Side-chain requirements of a minibinder against a bacterial DinB-like protein

The site on this bacterial DinB-like domain-containing protein posed a mixed chemical problem. A binder had to accommodate a cluster of polar histidines, an adjacent aromatic surface, and flanking loops bearing both charged side chains and exposed backbone groups. All structures and binding outcomes described here were predicted by computation, not measured.

Target sequence: MATTTGAQLAHGIRQDIQELKKVCAGLDESIASSAPAGRWSPKEILSHLLGPEGSRLLPILTVFLDQDTPRIDIEAENPFFSENRARMSFAQLISEVEREYGRMAEFAAGLSREQLDRKARIPMLKDTPFGEYPTLEVWIGLLGGSEQSHLHFHTGQMREIMGELGVPPR

Starting minibinder, 81 residues: MSKEEILERLEKGTYSESVKDLKDYQEEIRESKDPKEVIKLMKKVLKEVKKMLKKAKGSIDPLMMQIIMIEHFIKEVEAEL

Folding the sequences together gives this model.
């Protein structure tokens, strides 16, 4: 039986949020809007973390509880960098990422073992070790708190992009 | 996942077209019958995919998925030693 609790999952997401904030702290707005040739800007990375414009992130978790084995399709290659998001400051984008992932962490903290064991169908994961039908526990772990999490990889991306733009490592 | 399965997925580029350029390592992995040598070679592939991640244009998510797949394979083989 898996021993990971909702509180441990929430802690992992919160830790990764804090690391991302540390990496992003104090970045000049003009640099945050700049992209190395053919790559994403720091703002585009944050926009990607927020997902499609007009959508909230929490429903990709709550649907596990609302439906039996819901289908979730992931659009992984899009920054979703709308004109509205381009006008937001880097600090505003950081705040939105913290708010959205913080809501997901709070949701995770309240989950029972029974809820964490619920599954969804996620075709993108079919060929991964997680399989096409991951549990909510596995899905939340892919958001944050592990070396294989979305937040961890994109924080690494942020560091690499900032380095290419000439910003000293933090 | 078997050695042949992971090699097939790397060759097909299910999550990244750039891994296809590592065919020399893939051929050595296919030919090796020593699990320790397979692990060593897969770690070299992993290192190259991580380098591609650093230089990736656009989204890094396909390369993330390949890294996860390779890391899982290595852990499985290590557990059988």
């Amino acid at each position: 039986m898996a021993t990971t609790t909702g509180a441990q999952l929430a802690h992992g997401i919160r830790q990764d949020i804090q690391e991302l904030k540390k990496v992003c702290a104090g970045l000049d707005e003009s640099i945050a809007s700049s992209a190395p040739a053919g790559r994403w800007s720091p703002k585009e990375i944050l926009s990607h973390l927020l997902g499609p414009e007009g959508s909230r992130l929490l429903p990709i978790l709550t649907v596990f509880l609302d439906q039996d084995t819901p289908r979730i399709d992931i659009e992984a290659e899009n920054p979703f960098f709308s004109e509205n998001r381009a006008r937001m400051s880097f600090a505003q984008l950081i705040s939105e990422v913290e708010r959205e992932y913080g809501r997901m962490a709070e949701f995770a903290a309240g989950l029972s073992r029974e809820q964490l064991d619920r599954k969804a169908r996620i075709p993108m994961l079919k060929d991964t070790p997680f399989g096409e039908y991951p549990t909510l526990e596995v899905w939340i772990g892919l958001l944050g708190g592990s070396e294989q999490s979305h937040l961890h990889f994109h924080t690494g991306q942020m560091r690499e992009i900032m380095g290419e733009l000439g910003v000293p490592p933090r | 996942m078997s050695k042949e399965e992971i090699l097939e997925r790397l060759e097909k580029g299910t999550y990244s077209e750039s891994v296809k350029d590592l065919k020399d390592y893939q051929e050595e992995i296919r030919e090796s019958k020593d699990p320790k040598e397979v692990i060593k070679l897969m770690k070299k592939v992993l290192k190259e995919v991580k380098k591609m991640l650093k230089k990736a244009k656009g989204s890094i998510d396909p390369l993330m998925m390949q890294i996860i797949m390779i890391e899982h394979f290595i852990k499985e083989v290590e557990a059988e030693l």

In the starting model, the binder met the target mainly through the end of helix 3, the following loop and helix 4, while helix 1 reached target D127. Each variant carried one substitution in the binder and was compared with the best design so far, initially the starting design.

K54E, near the end of helix 3, was predicted to be tolerated. Lysine had rested against target E160 and hydrogen-bonded through its backbone to target R39. Glutamate kept both contacts, although it brought a negative charge close to that of E160, and binder R9 lost its hydrogen bond to the backbone of target D127. A bond made by the main chain can survive a charge reversal, which may explain the indifference. The substitution was not kept.

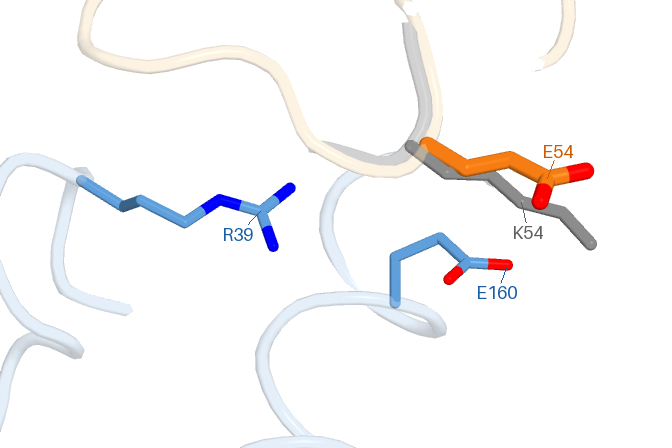
K54E is shown with target R39 and E160, with the old side chain gray, the new one orange and target residues blue. Dashes in these pictures mark polar contacts in a single prediction; a bond that most other predictions lack is treated as absent in the text.

S59Q, in the loop before helix 4, was expected to reduce affinity sharply. Serine had lain against target W40 and E77 and hydrogen-bonded to the backbone of target A76. The variant could not be placed reliably on the target, so its contacts were unknown. Glutamine is also polar, but was probably too long for this space. Serine was retained.

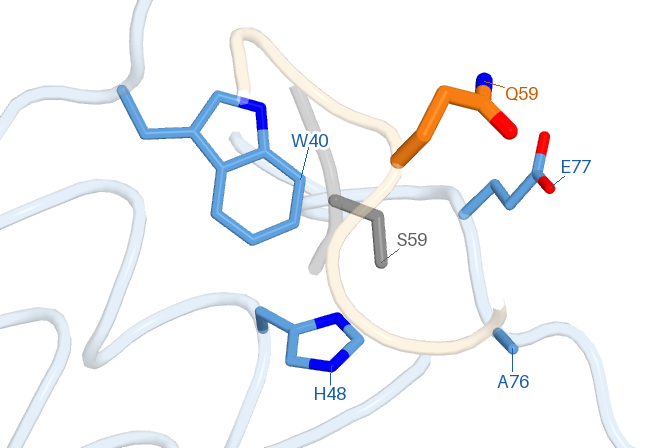
S59Q is overlaid on the earlier design's pose, with target W40, H48, A76 and E77.

In the same loop, K57L was predicted to be damaging. Lysine had touched target G38, whereas the leucine variant had no dependable bound model. A branched hydrocarbon may suit this stretch of target backbone less well than a flexible, charged chain, although the original contact alone did not explain the loss. The variant was discarded.

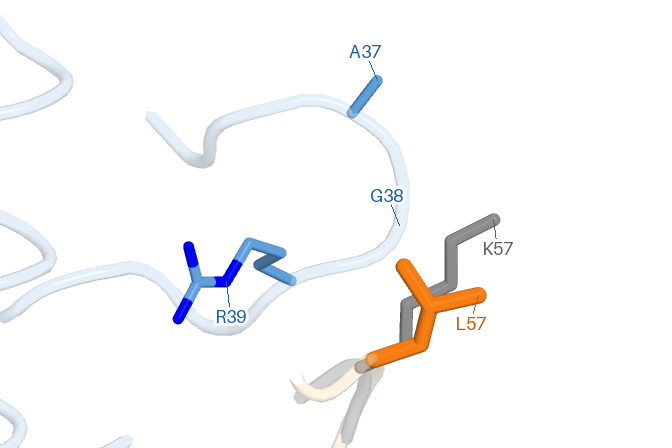
K57L is shown beside target A37, G38 and R39.

For G58M, at the next loop position, a large drop in affinity was expected. Glycine had formed a backbone-to-backbone hydrogen bond with target G38, and with methionine the binding arrangement became uncertain. Glycine permits close approach and backbone angles that other residues disfavor, and a side chain here could have cost either. Glycine stayed.

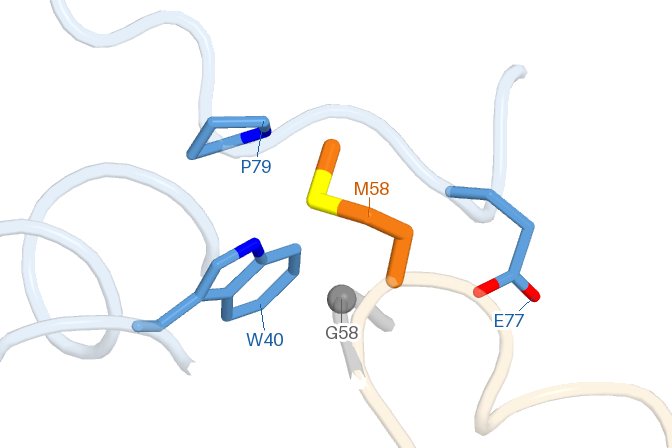
G58M is shown with target W40, E77 and P79.

The helix 1 substitution R9D left predicted affinity about the same. Arginine had lain against target D127, forming a salt bridge with it and a hydrogen bond to its backbone. Aspartate made no persistent target contact, while binder M1 gained one with target T128. The salt bridge therefore appeared dispensable, perhaps because water competes well for peripheral charges. R9D was not carried forward.

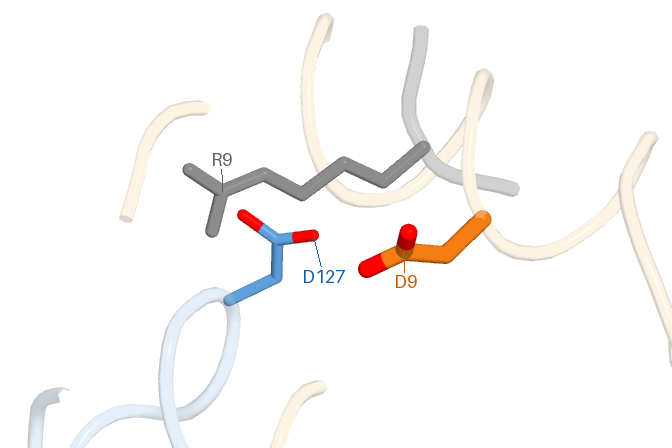
R9D is shown with target D127.

I68F, in helix 4, was predicted to be tolerated. Isoleucine had contacted target P129, F130, Q148 and F153, and phenylalanine exchanged P129 for T128 while keeping the rest. Binder M1 and H72 gained contacts with target D127, and H72 also reached T128. However, binder M64 lost contact with target H150, binder I67 lost target F153, and binder R9 lost its hydrogen bond to the D127 backbone. The larger ring seemed to redistribute packing without net benefit, and isoleucine remained.

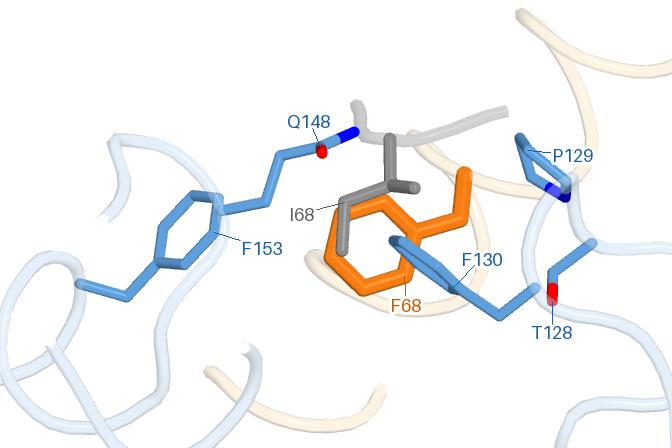
I68F is shown among target T128, P129, F130, Q148 and F153.

I60S, at the start of helix 4, was expected to reduce affinity. Isoleucine had nestled against target F153, H154 and Q157, but no trustworthy complex emerged for serine. A small polar side chain probably could not replace the hydrocarbon surface that covered these residues. The substitution was rejected.

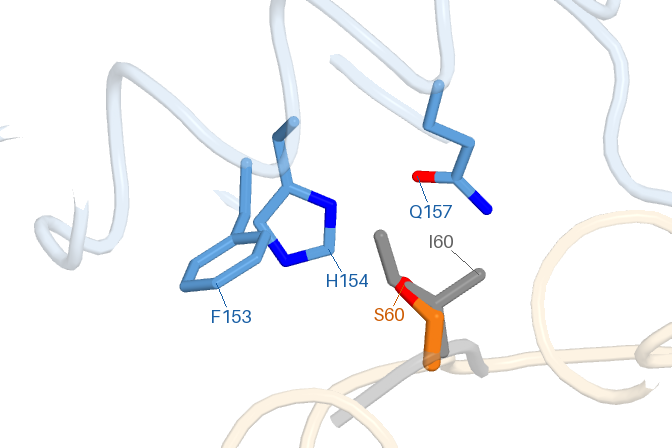
I60S is shown with target F153, H154 and Q157.

At the end of helix 3, K55W was predicted to be damaging. Lysine had only grazed target R39, and the tryptophan variant's position on the target was unresolved. So slight a contact did not account for the outcome, though a bulky ring might have disturbed the adjoining binder loop. Lysine was kept.

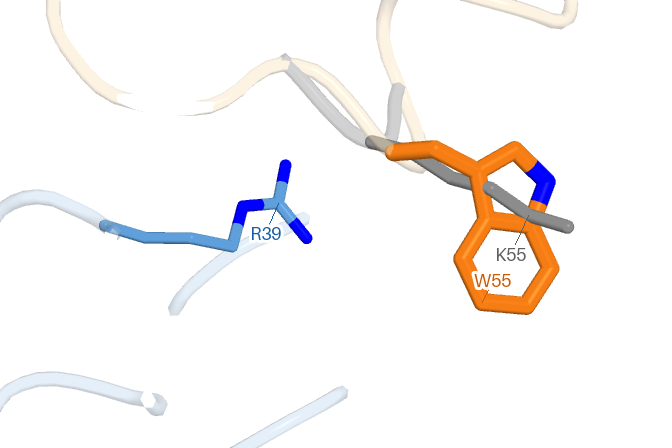
K55W is shown with target R39.

D61K, early in helix 4, was predicted to be severely damaging. Aspartate had hydrogen-bonded to target H48 and H154 and touched target A76. The lysine variant yielded no reliable bound structure. A carboxylate can accept hydrogen bonds from histidine, whereas a charged amine cannot, so the substitution likely removed the chemistry suited to this cluster. It was not adopted.

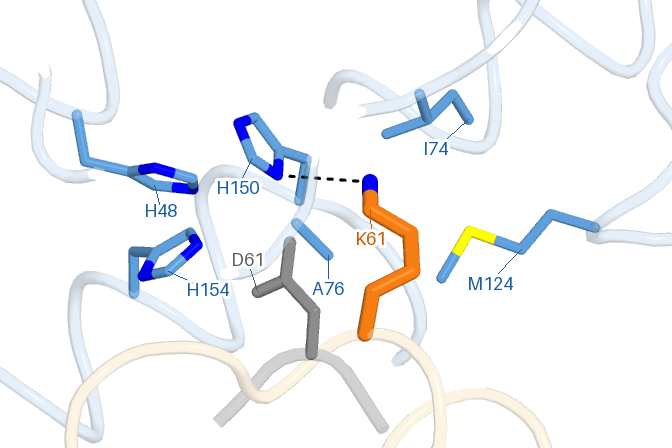
D61K is shown with target H48, I74, A76, M124, H150 and H154.

Farther along helix 4, H72D was expected to have little effect on affinity. Histidine had leaned on target P129, and aspartate preserved that contact while adding a hydrogen bond to target Q148. The new bond may only have repaid the cost of stripping water from a carboxylate. The best design so far was unchanged.

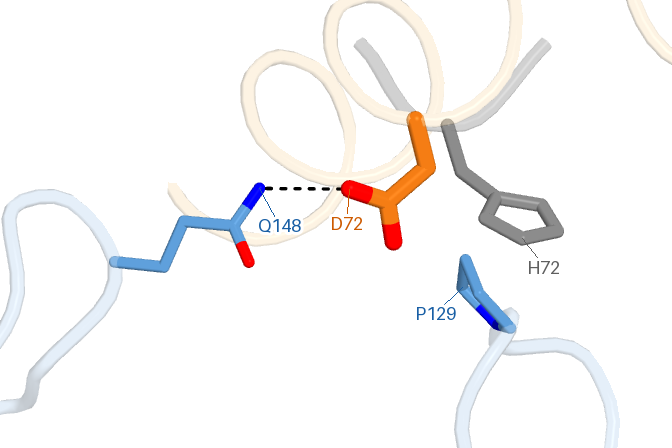
H72D is shown beside target P129 and Q148.

I60P was expected to reduce affinity greatly. With proline in place of the isoleucine that had covered target F153, H154 and Q157, the complex could not be modelled with confidence. Like serine, proline lacks the reach of isoleucine. It also restricts the backbone where the loop enters helix 4, which may explain its larger penalty. Isoleucine was retained.

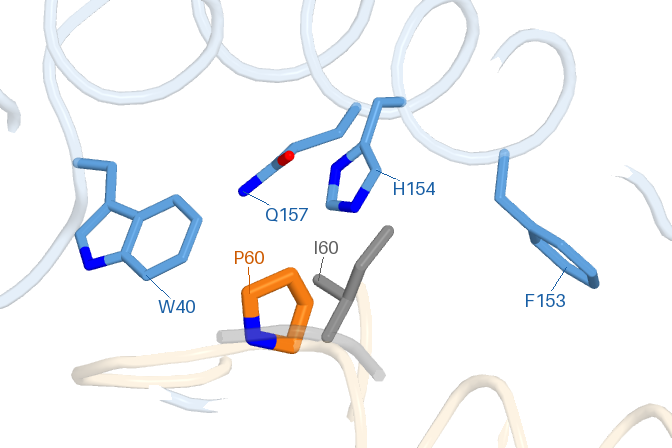
I60P is shown with target W40, F153, H154 and Q157.

K54Q was predicted to be neutral. Like lysine, glutamine lay against target E160 and bonded through its backbone to target R39. Positive, negative and uncharged side chains had thus fared alike at this helix 3 position, consistent with a contribution mainly from the backbone. The starting design remained the best design so far.

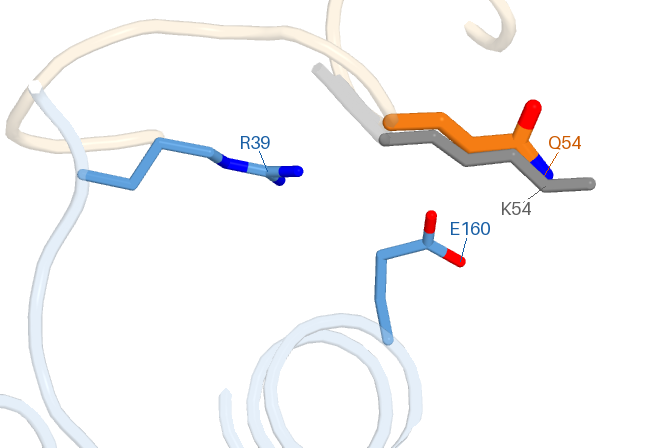
K54Q is shown with target R39 and E160.

D61E was expected to enhance affinity substantially. Glutamate preserved the hydrogen bonds that aspartate had made to target H48 and H154, along with the contact to target A76, and also bonded to target H150. Its extra methylene presumably let the carboxylate engage the histidine cluster more fully. Together with D61K, this suggested that both charge and reach mattered. Binder S59 lost its hydrogen bond to the A76 backbone, hinting that this serine mattered more for its size than for that bond. The D61E variant became the best design so far.

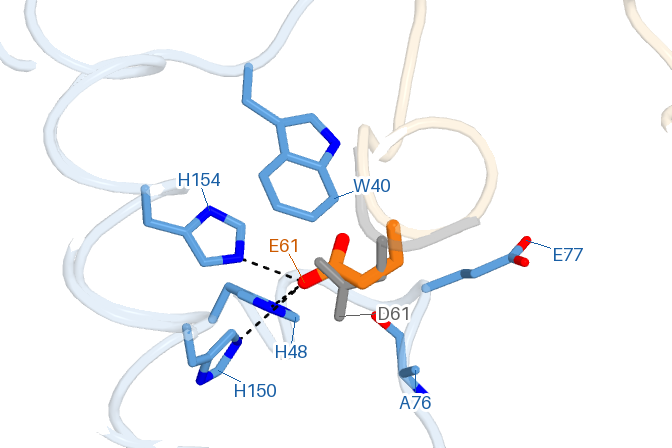
D61E is shown with target W40, H48, A76, E77, H150 and H154.

On that background, K44E in helix 3 was predicted to be strongly advantageous. Neither lysine nor glutamate made a lasting target contact. Elsewhere, binder Y15 in helix 2 came to rest against target E77, bonded to it through its own backbone, and gained a hydrogen bond to the backbone of target M124. The charge reversal may have altered the binder's helix arrangement or overall electrostatics, but the contacts did not reveal how. K44E was carried forward with D61E.

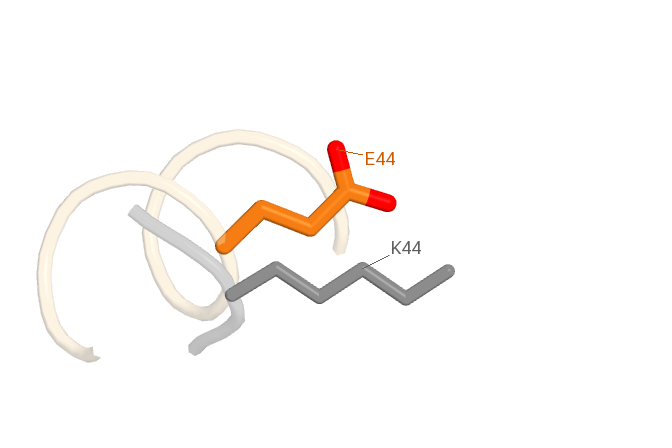
K44E is shown with no target residue near enough to be drawn.

P62H, near the start of helix 4, was predicted to be tolerated relative to the doubly substituted design. Proline had sat against target E77, which histidine only brushed, while binder E61 gained contact with E77. These small shifts may have offset each other, and proline was kept.

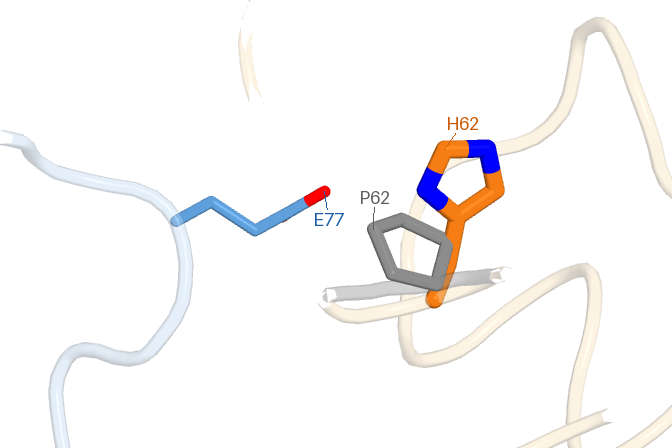
P62H is shown with target E77.

The best design overall combined D61E and K44E. It had a confidently modelled interface and was expected to bind far more strongly than the starting design.

Final sequence: MSKEEILERLEKGTYSESVKDLKDYQEEIRESKDPKEVIKLMKEVLKEVKKMLKKAKGSIEPLMMQIIMIEHFIKEVEAEL

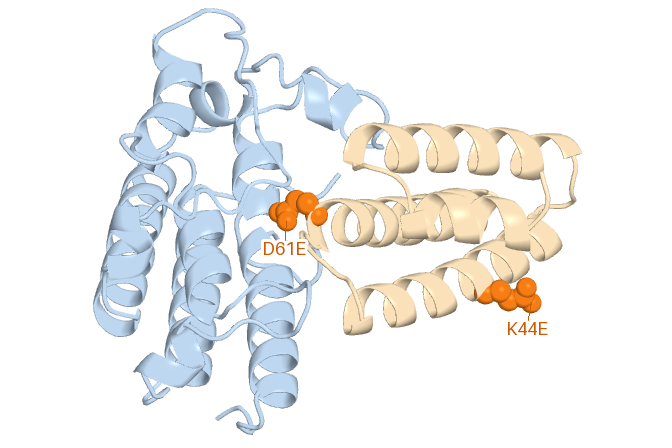
The final complex is shown with the target pale blue, the binder pale orange, and the side chains from K44E and D61E as orange spheres.

For this target, the predictions favored an acidic side chain at binder position 61, with glutamate best reaching target H48, H150 and H154. Beside it, they favored a substantial hydrophobic residue at position 60, where isoleucine joined binder L53, M64, I67 and I68 around target F153. In the preceding binder loop, they favored flexible K57, glycine at 58 for backbone pairing with target G38, and compact S59 against target W40 and E77. Glutamate at binder position 44 was also favored, apparently indirectly. In the final model, helix 2 extended the interface, with Y15 at target E77 and M124, and binder V19 and K23 at target D127, although these positions were not varied.

Binder positions 9, 54, 62, 68 and 72 accepted the substitutions tried without predicted gain. The predictions argued against a positive charge at 61, serine or proline at 60, larger side chains at 58 and 59, and hydrophobic replacements for the lysines at 55 and 57.